# Side chains at the interface of a minibinder and a RING-type domain-containing protein

The target is a RING-type domain-containing protein from Suillineae.

Target sequence: MLVVHPASCCDVCLDPYAISSEPASSPHTITCGHIFCLTCLLSLSSSACPLCRKFFQPDHIKKLHVANSSELDSEQDATNARSNLLLRRVALVSGEDTPEADVVQVLTEVQEWLRSQARDPNSNIPLRASVAALQRYKALQDRNERAKAEYIRLRYQLRDVKQNARAVKESLLSRIQQIESGHAK

Starting binder sequence: SDLEAFALALDIQIERLEQEQQQYYENLRLKADDDDDDDDDVFRRMDSFASAFFRLFSRALAFLLRNSS

Computed backbone of the complex, before any changes:
């Protein structure tokens, strides 16, 4: 069975095959393999292909079928192409050194696009998974940096407290020693 | 589907890493007064969570890109 893509058009009249159910508008192939609507083929002044000029026999013209659900398939193809583009953008901003503003911009763009799609959580699974993972990665990274800063702060505070306590202890011991020496004379 | 199963497995692994990080930070807070800790070892351990997540995320992203084209 020979079929054409639902977005296909006749190369002579430029009319899409999928829009009309009329037999004269249906795609037909000729001997050289090129495809035109029947109306345009019957309107040719000679039996020669408009694209390659090879002669064909009119009784060798064969009808082709347009794939079903052509309008739905075209919308799904565009959605898949957009989803793949956005997934690649997520990959580009997933490096360790990417500026936060770039990450936020891509995430905002992707989330707005996902909101405009059908609210089926099973749609666009790779893109949804990558966005969720990127968000959680950045959150974990941020928590890690905050924890490092807090740890450093606490360690210096503890160090200062211990140094001060040691200085006070040494001062008190020195006073005790002076008192004992003065008392013993 | 395989993609749904993968997305679920990824979520589970990410959750484990988040829980390990949180538990480590809580334990570290309880031991903050202890002078026995090597600061370089603490920072190395903290960095290991980010590195483990990055490796997991990078592998997941490569899989998702390959299986969506």
């Amino acid at each position: 069975m020979l079929v054409v893509h639902p977005a296909s058009c006749c190369d002579v009249c430029l009319d899409p095959y999928a829009i009309s159910s009329e037999p004269a508008s249906s795609p037909h192939t000729i001997t050289c393999g090129h495809i035109f609507c029947l109306t345009c083929l019957l309107s040719l002044s000679s039996s020669a292909c408009p694209l390659c000029r090879k002669f064909f026999q009119p009784d060798h013209i064969k009808k082709l079928h347009v794939a079903n659900s052509s309008e739905l398939d075209s919308e799904q193809d565009a959605t898949n192409a957009r989803s793949n583009l956005l997934l690649r953008r997520v990959a580009l901003v997933s490096g360790e050194d990417t500026p936060e503003a770039d990450v936020v911009q891509v995430l905002t763009e992707v989330q707005e696009w996902l909101r405009s799609q059908a609210r089926d959580p099973n749609s666009n699974i790779p893109l949804r998974a990558s966005v969720a993972a990127l968000q959680r990665y950045k959150a974990l990274q941020d928590r890690n940096e905050r924890a490092k800063a807090e740890y450093i702060r606490l360690r210096y505070q503890l160090r200062d407290v211990k140094q001060n306590a040691r200085a006070v202890k040494e001062s008190l011991l020195s006073r005790i020693q002076q008192i004992e020496s003065g008392h013993a004379k | 589907s395989d993609l749904e199963a993968f997305a679920l497995a990824l979520d589970i692994q990410i959750e484990r890493l988040e829980q390990e990080q949180q538990q480590y930070y809580e334990n570290l807070r309880l031991k903050a007064d202890d002078d026995d800790d090597d600061d370089d070892d603490v920072f190395r351990r903290m960095d290991s969570f980010a590195s483990a997540f990055f490796r997991l995320f990078s592998r997941a992203l490569a899989f998702l890109l390959r299986n969506s084209s």

All structures and binding outcomes here are computed predictions, not experimental measurements.

## The target's L140 patch and the binder's loop

Round 1 tests F49S in the binder's second helix, and the calculation strongly disfavors it. F49 only grazes target L140, yet with serine there the binder can no longer be placed reliably on the target. So slight a contact does not explain the result, though the ring may help support the binder's own fold. The starting design remains the reference, the best design so far.

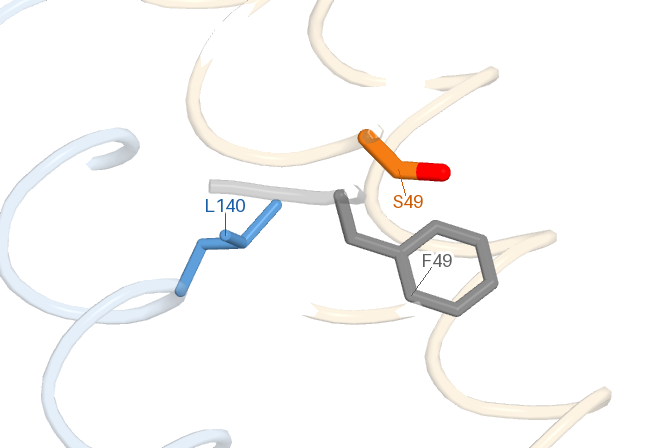
F49S near target L140, with the variant laid onto the earlier pose, the old side chain in gray, the new in orange and the target in blue. The close-ups each come from a single predicted structure, whose polar contacts are dashed; a bond that most other predictions lack is treated as absent in the text.

In round 2, A32L in the loop between the binder's helices is favored by the calculation. Alanine hardly reaches target L158, whereas leucine packs against target Y151 and L154 and makes a backbone hydrogen bond to R155. Binder D33 also settles against L158. The larger hydrophobic side chain probably anchors the loop, and A32L joins the reference.

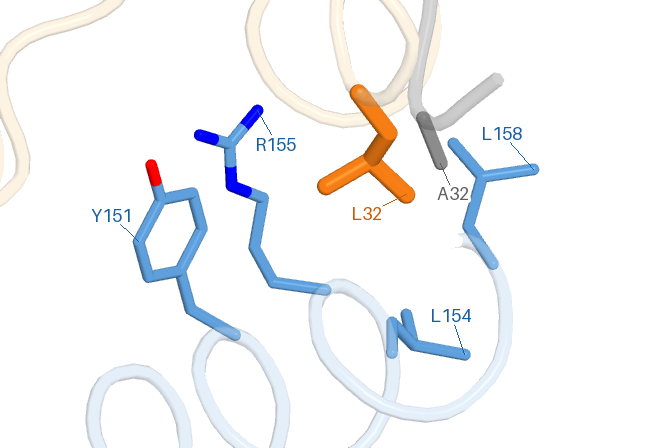
A32L beside target Y151, L154, R155 and L158.

Round 3 makes F53H in the second helix, which the calculation disfavors. Phenylalanine lies across target R136, Y137 and L140. Histidine keeps Y137 and L140 but loses R136, and the binder's first helix loses packing on target I125, P126 and A133. A smaller, more polar ring seems less suited to this patch.

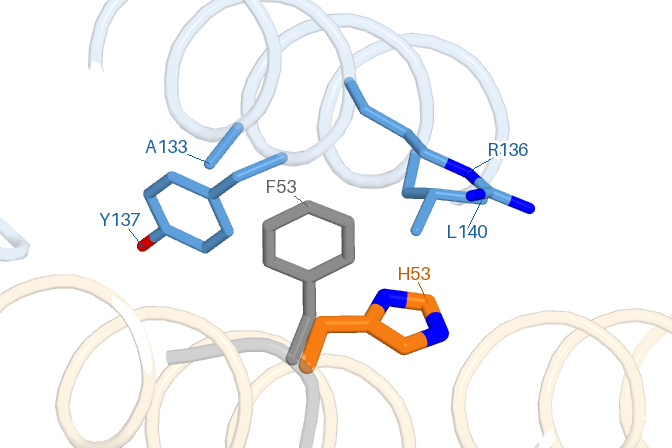
F53H among target A133, R136, Y137 and L140.

E18Y/Q21R/D39S, in round 4, is strongly disfavored. On the first helix, Y18 trades a salt bridge with target R136 for packing on L140, and R21 gives up glutamine's hydrogen bonds to target R143 and the L140 backbone. On the second, S39 loses aspartate's bonds to target Y151 and R155. Each substitution removes polar contacts, so none can be blamed alone.

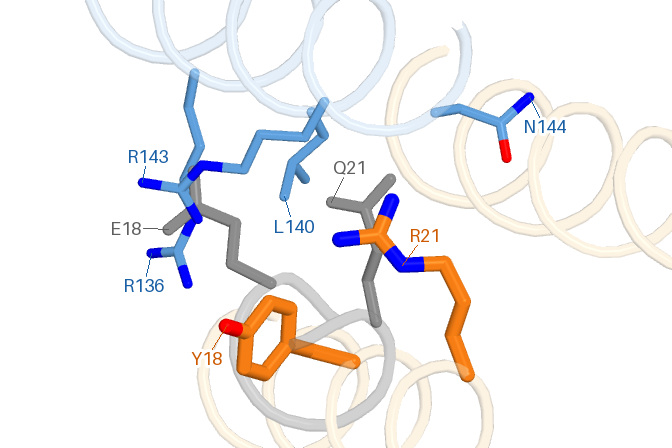
Q21R and E18Y with target R136, L140, R143 and N144.

## The binder's C-terminal end

Round 5 introduces S68W, and the calculation disfavors it by a wide margin. Serine makes a backbone hydrogen bond to target N84 and rests against P126, while tryptophan merely brushes N84. Binder F53 and F54 also lose packing on target L140 and E96, respectively. The bulky ring may fit poorly here and shift the helix.

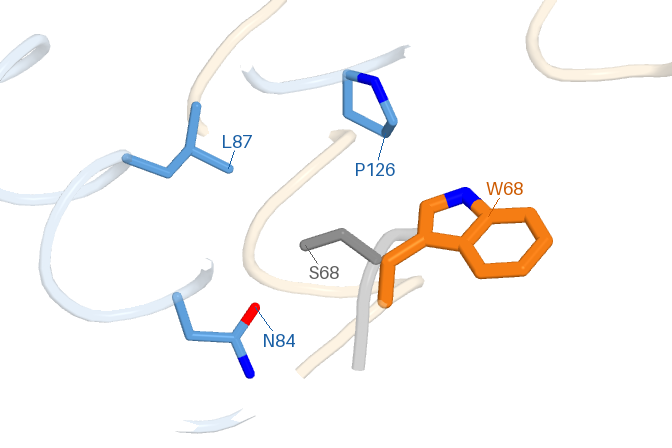
S68W near target N84, L87 and P126.

The calculation is indifferent to L65M in round 6, so the reference keeps leucine. Both side chains lie against target L87 and R88, suggesting that a flexible hydrophobic residue of similar size does the same job.

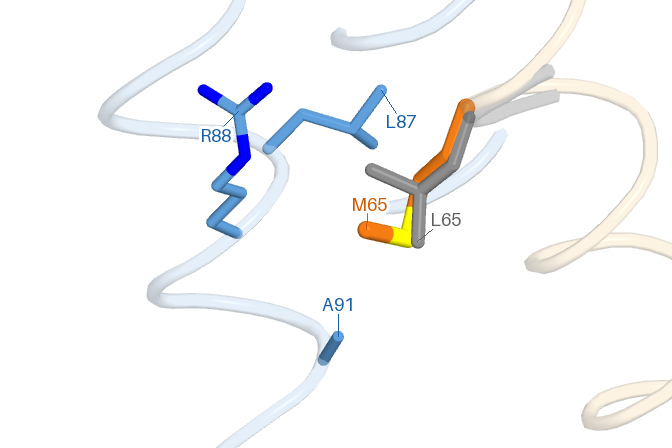
L65M beside target L87, R88 and A91.

Round 7 combines E15Q/D34N/L65D and is heavily disfavored. Binder position 15 still only skims target R136, and position 34 keeps its backbone hydrogen bond to target R155. D65, however, loses the packing on target L87 and R88. A short, charged side chain in a hydrophobic contact is the likeliest cause, although it is not tested alone.

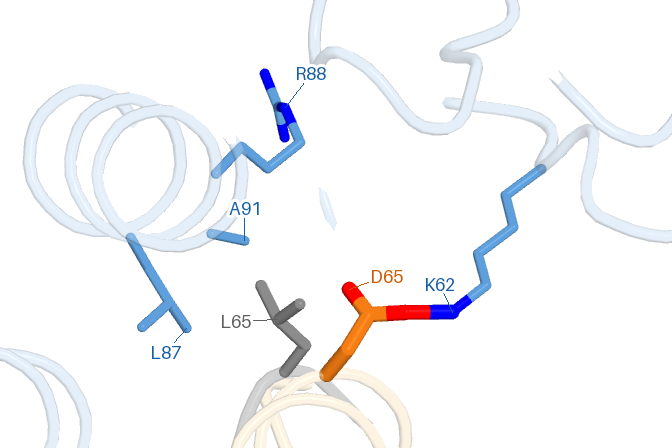
L65D with target K62, L87, R88 and A91.

## Both helices and the loop between them

In round 8, L3M/E15T/F54H is favored by the calculation. Near the binder's N-terminus, M3 adds target I125 to leucine's contact with P126. T15 hydrogen-bonds to target R136, which glutamate scarcely touches. H54 retains phenylalanine's packing on target E96 and Y137 and adds a hydrogen bond to the backbone of S94, something a ring without polar atoms cannot offer. Any of these gains could matter, and all three substitutions pass into the reference.

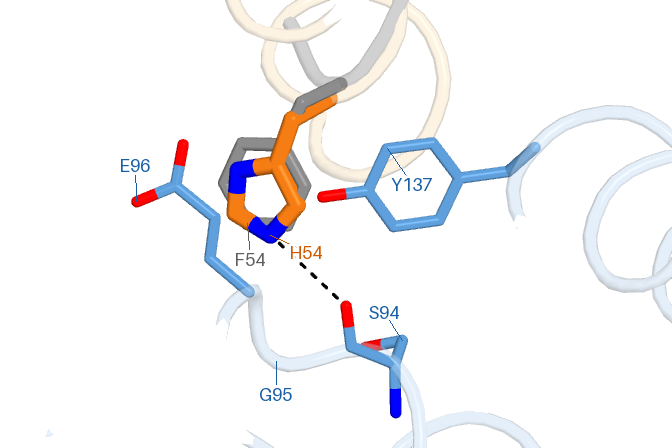
F54H beside target S94, G95, E96 and Y137.

L32M, in round 9, is neither favored nor disfavored, and leucine stays. Methionine reproduces the loop's packing on target Y151, L154 and R155, along with the backbone hydrogen bond. Either residue appears to supply the reach that alanine lacks.

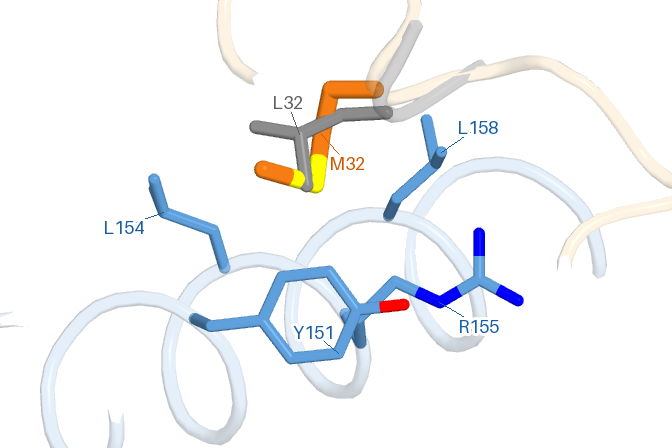
L32M with target Y151, L154, R155 and L158.

Round 10 tries I14L/Q21N/F53L, a set the calculation strongly disfavors. Binder position 14 keeps target R136 but exchanges A133 for L140. The shorter amide of N21 bonds to target N144 instead of L140 and R143, while L53 loses target R136 and picks up Q141. These substitutions preserve chemical character, so shape and length probably matter here, though their effects cannot be separated.

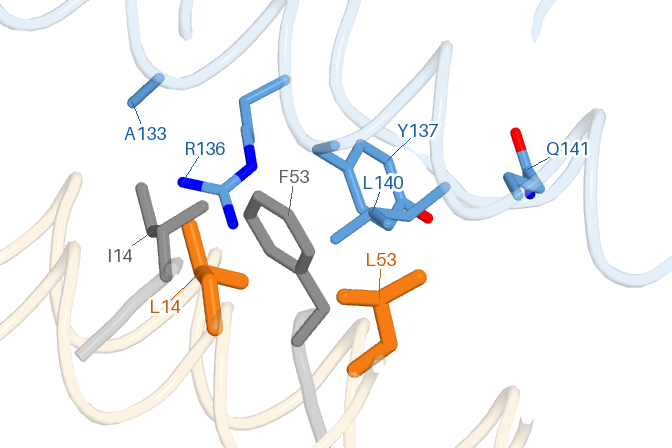
F53L and I14L among target A133, R136, Y137, L140 and Q141.

With F43A in round 11, the design is sharply disfavored. Early in the second helix, phenylalanine spans target K148, Y151 and I152, whereas alanine holds no lasting contact. Packing on target I125 and A133 also disappears far away, which suggests that this side chain helps seat the whole binder.

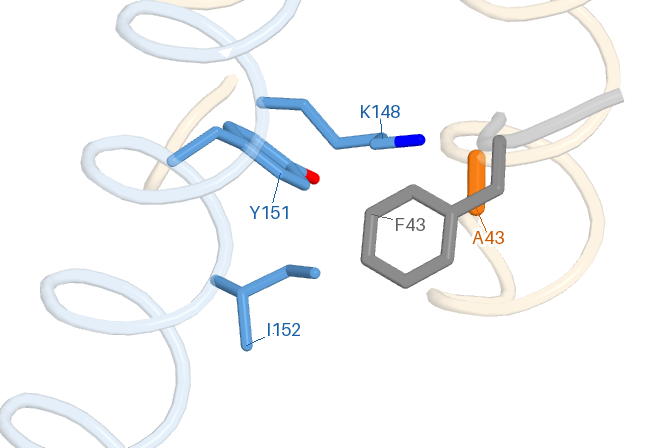
F43A facing target K148, Y151 and I152.

Round 12 places S51R in the second helix; the calculation treats it as neutral, and it is not kept. Serine and arginine both make only glancing contact with target E96. An opposite charge nearby does not by itself produce a salt bridge.

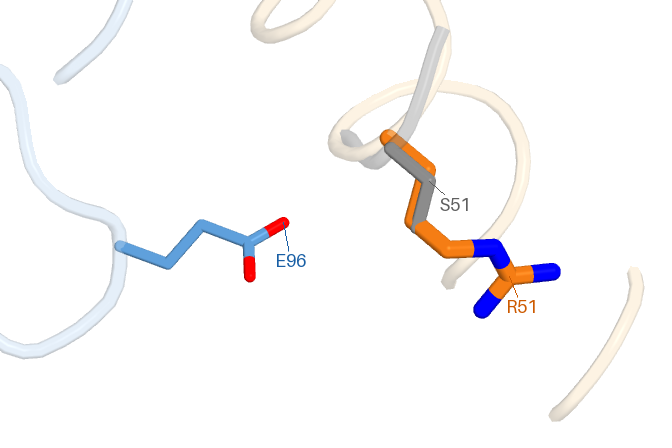
S51R near target E96.

## The target helices around A91, R143 and Y151

In round 13, L61F is disfavored by the calculation. On the second helix, leucine rests on target A91, and phenylalanine additionally reaches L87, V90 and S130. The added contacts do not explain the decline, but the ring may crowd a space that leucine already fills.

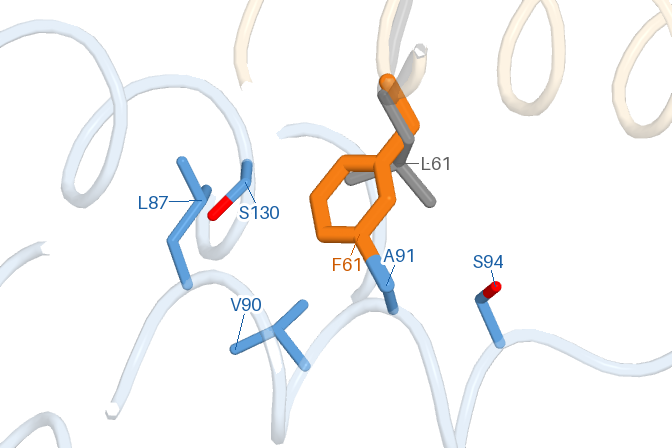
L61F among target L87, V90, A91, S94 and S130.

Round 14 tests Q21K, which is strongly disfavored. Glutamine's packing on target L140 and its hydrogen bonds to that residue's backbone and to R143 give way to a positive charge close to R143. Lost bonds and repulsion probably both contribute. The arginine and asparagine variants lose the same bonds, consistent with a need for an amide of glutamine's length.

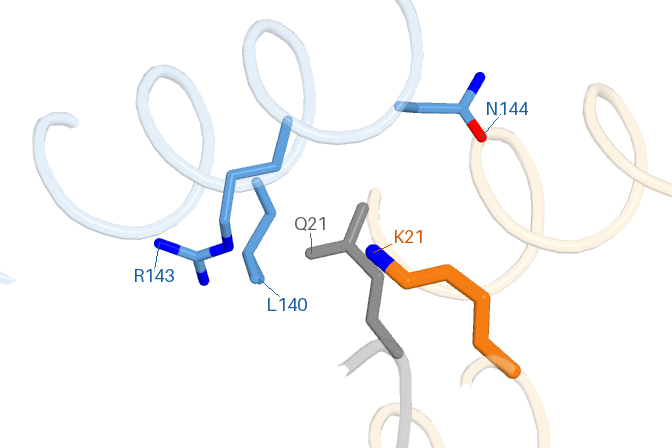
Q21K beside target L140, R143 and N144.

L28A comes out level with the reference in round 15 and is not carried forward. Late in the first helix, alanine gives up most of leucine's contact with target Y151, while binder Q21 and Y25 find new hydrogen-bond partners. The leucine contact may be dispensable, or the rearrangement may compensate for it.

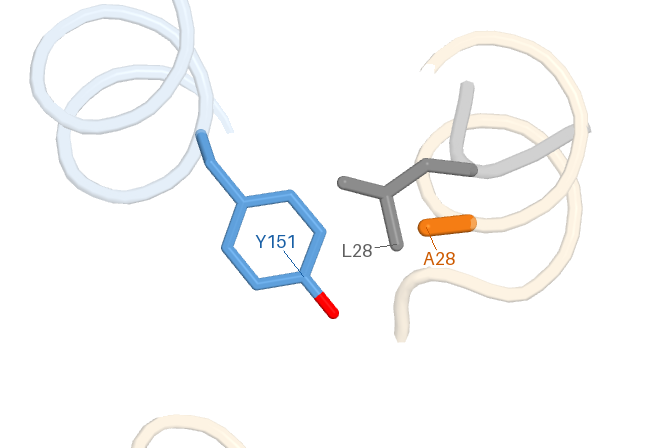
L28A next to target Y151.

Round 16 brings E18Y/M46Q/F53L, and the calculation disfavors it heavily. Y18 replaces the salt bridge to target R136 with contacts to L140 and R143. Q46 gains hydrogen bonds to target N144 and E145 but loses methionine's packing on A147, and L53 again misses target R136. The first helix also loses packing toward its N-terminus. The new bonds apparently do not repay these losses, but no single cause is isolated.

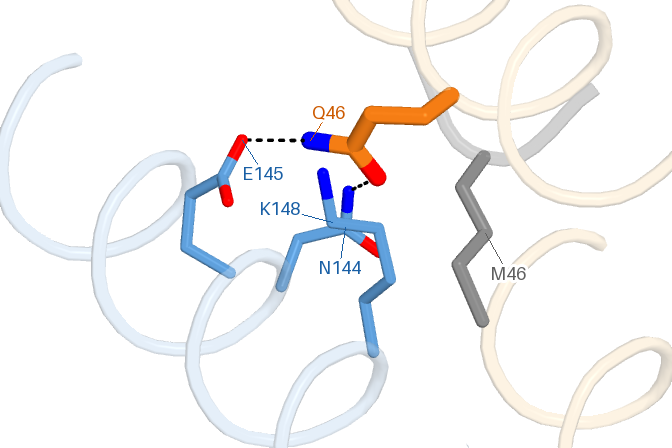
M46Q with target N144, E145 and K148, the old binder laid onto the new pose.

For F43M, in round 17, the calculation shows no real preference, and phenylalanine stays. Methionine covers the same target residues, K148, Y151 and I152. Set beside the alanine result, this implies that the site needs hydrophobic bulk but not necessarily an aromatic ring.

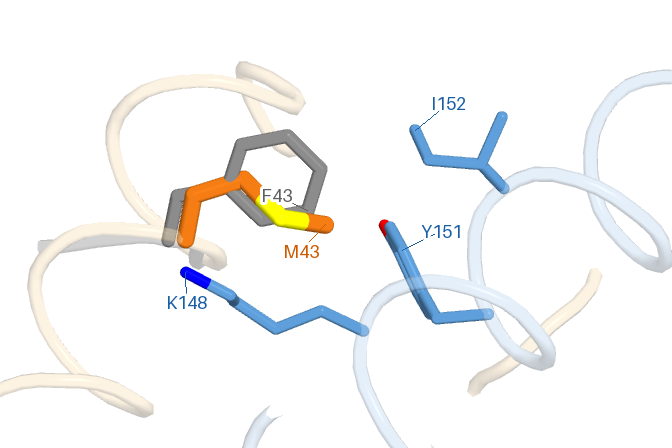
F43M facing target K148, Y151 and I152.

Round 18 makes L28M/V42A/L65F, which is disfavored by the calculation. M28 still meets target Y151 and F65 still meets target L87 and R88, but A42 loses valine's hold on Y151. The binder's loop also rearranges its contacts, with D33 leaving target L158. Thinner packing around Y151 is a plausible cause, though the other substitutions may contribute.

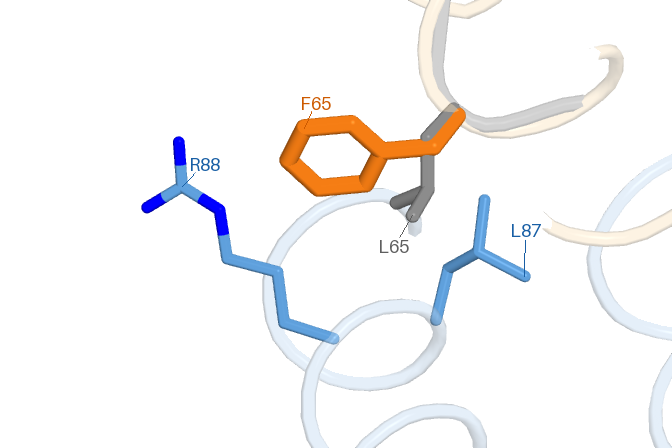
L65F with target L87 and R88, the old binder laid onto the new pose.

## The interface as a whole

The best design is the reference set in round 8. It carries L3M/E15T/A32L/F54H, is strongly favored by the calculation over the start, and has a confidently predicted interface.

Final binder sequence: SDMEAFALALDIQITRLEQEQQQYYENLRLKLDDDDDDDDDVFRRMDSFASAFHRLFSRALAFLLRNSS

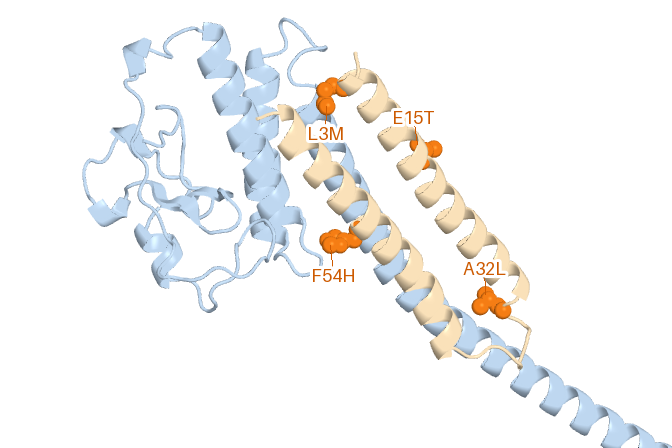
The final complex, with the target in pale blue, the binder in pale orange and the side chains that differ from the start as orange spheres.

The predictions favor a binder that lays well-fitted hydrophobic side chains along the target's helices. Around target Y151, that means leucine or methionine at binder position 32 and phenylalanine or methionine at 43, with V42 alongside. In the middle, binder F53 is preferred over histidine against target R136, Y137 and L140, and binder F49 matters despite its slight contact. Binder F57 packs nearby but is untested. Toward target L87 and A91, the calculation prefers leucine to phenylalanine at binder position 61 and accepts leucine or methionine at 65.

The favored polar residues match the target's basic side chains and exposed backbone. Binder D11, T15 and E18 engage target R136, binder Q21 links target L140 and R143, and binder aspartates meet target K148, R155 and K162. Of these, only Q21 is tested alone. M3, T15 and the backbone-bonding H54 improve predicted binding as a group.

The predictions argue against small residues at binder positions 43 and 49, a positive charge at 21, large rings at 61 and 68 and, less certainly, an acid at 65. Additional contacts seem to help most when the existing packing and hydrogen bonds stay in place.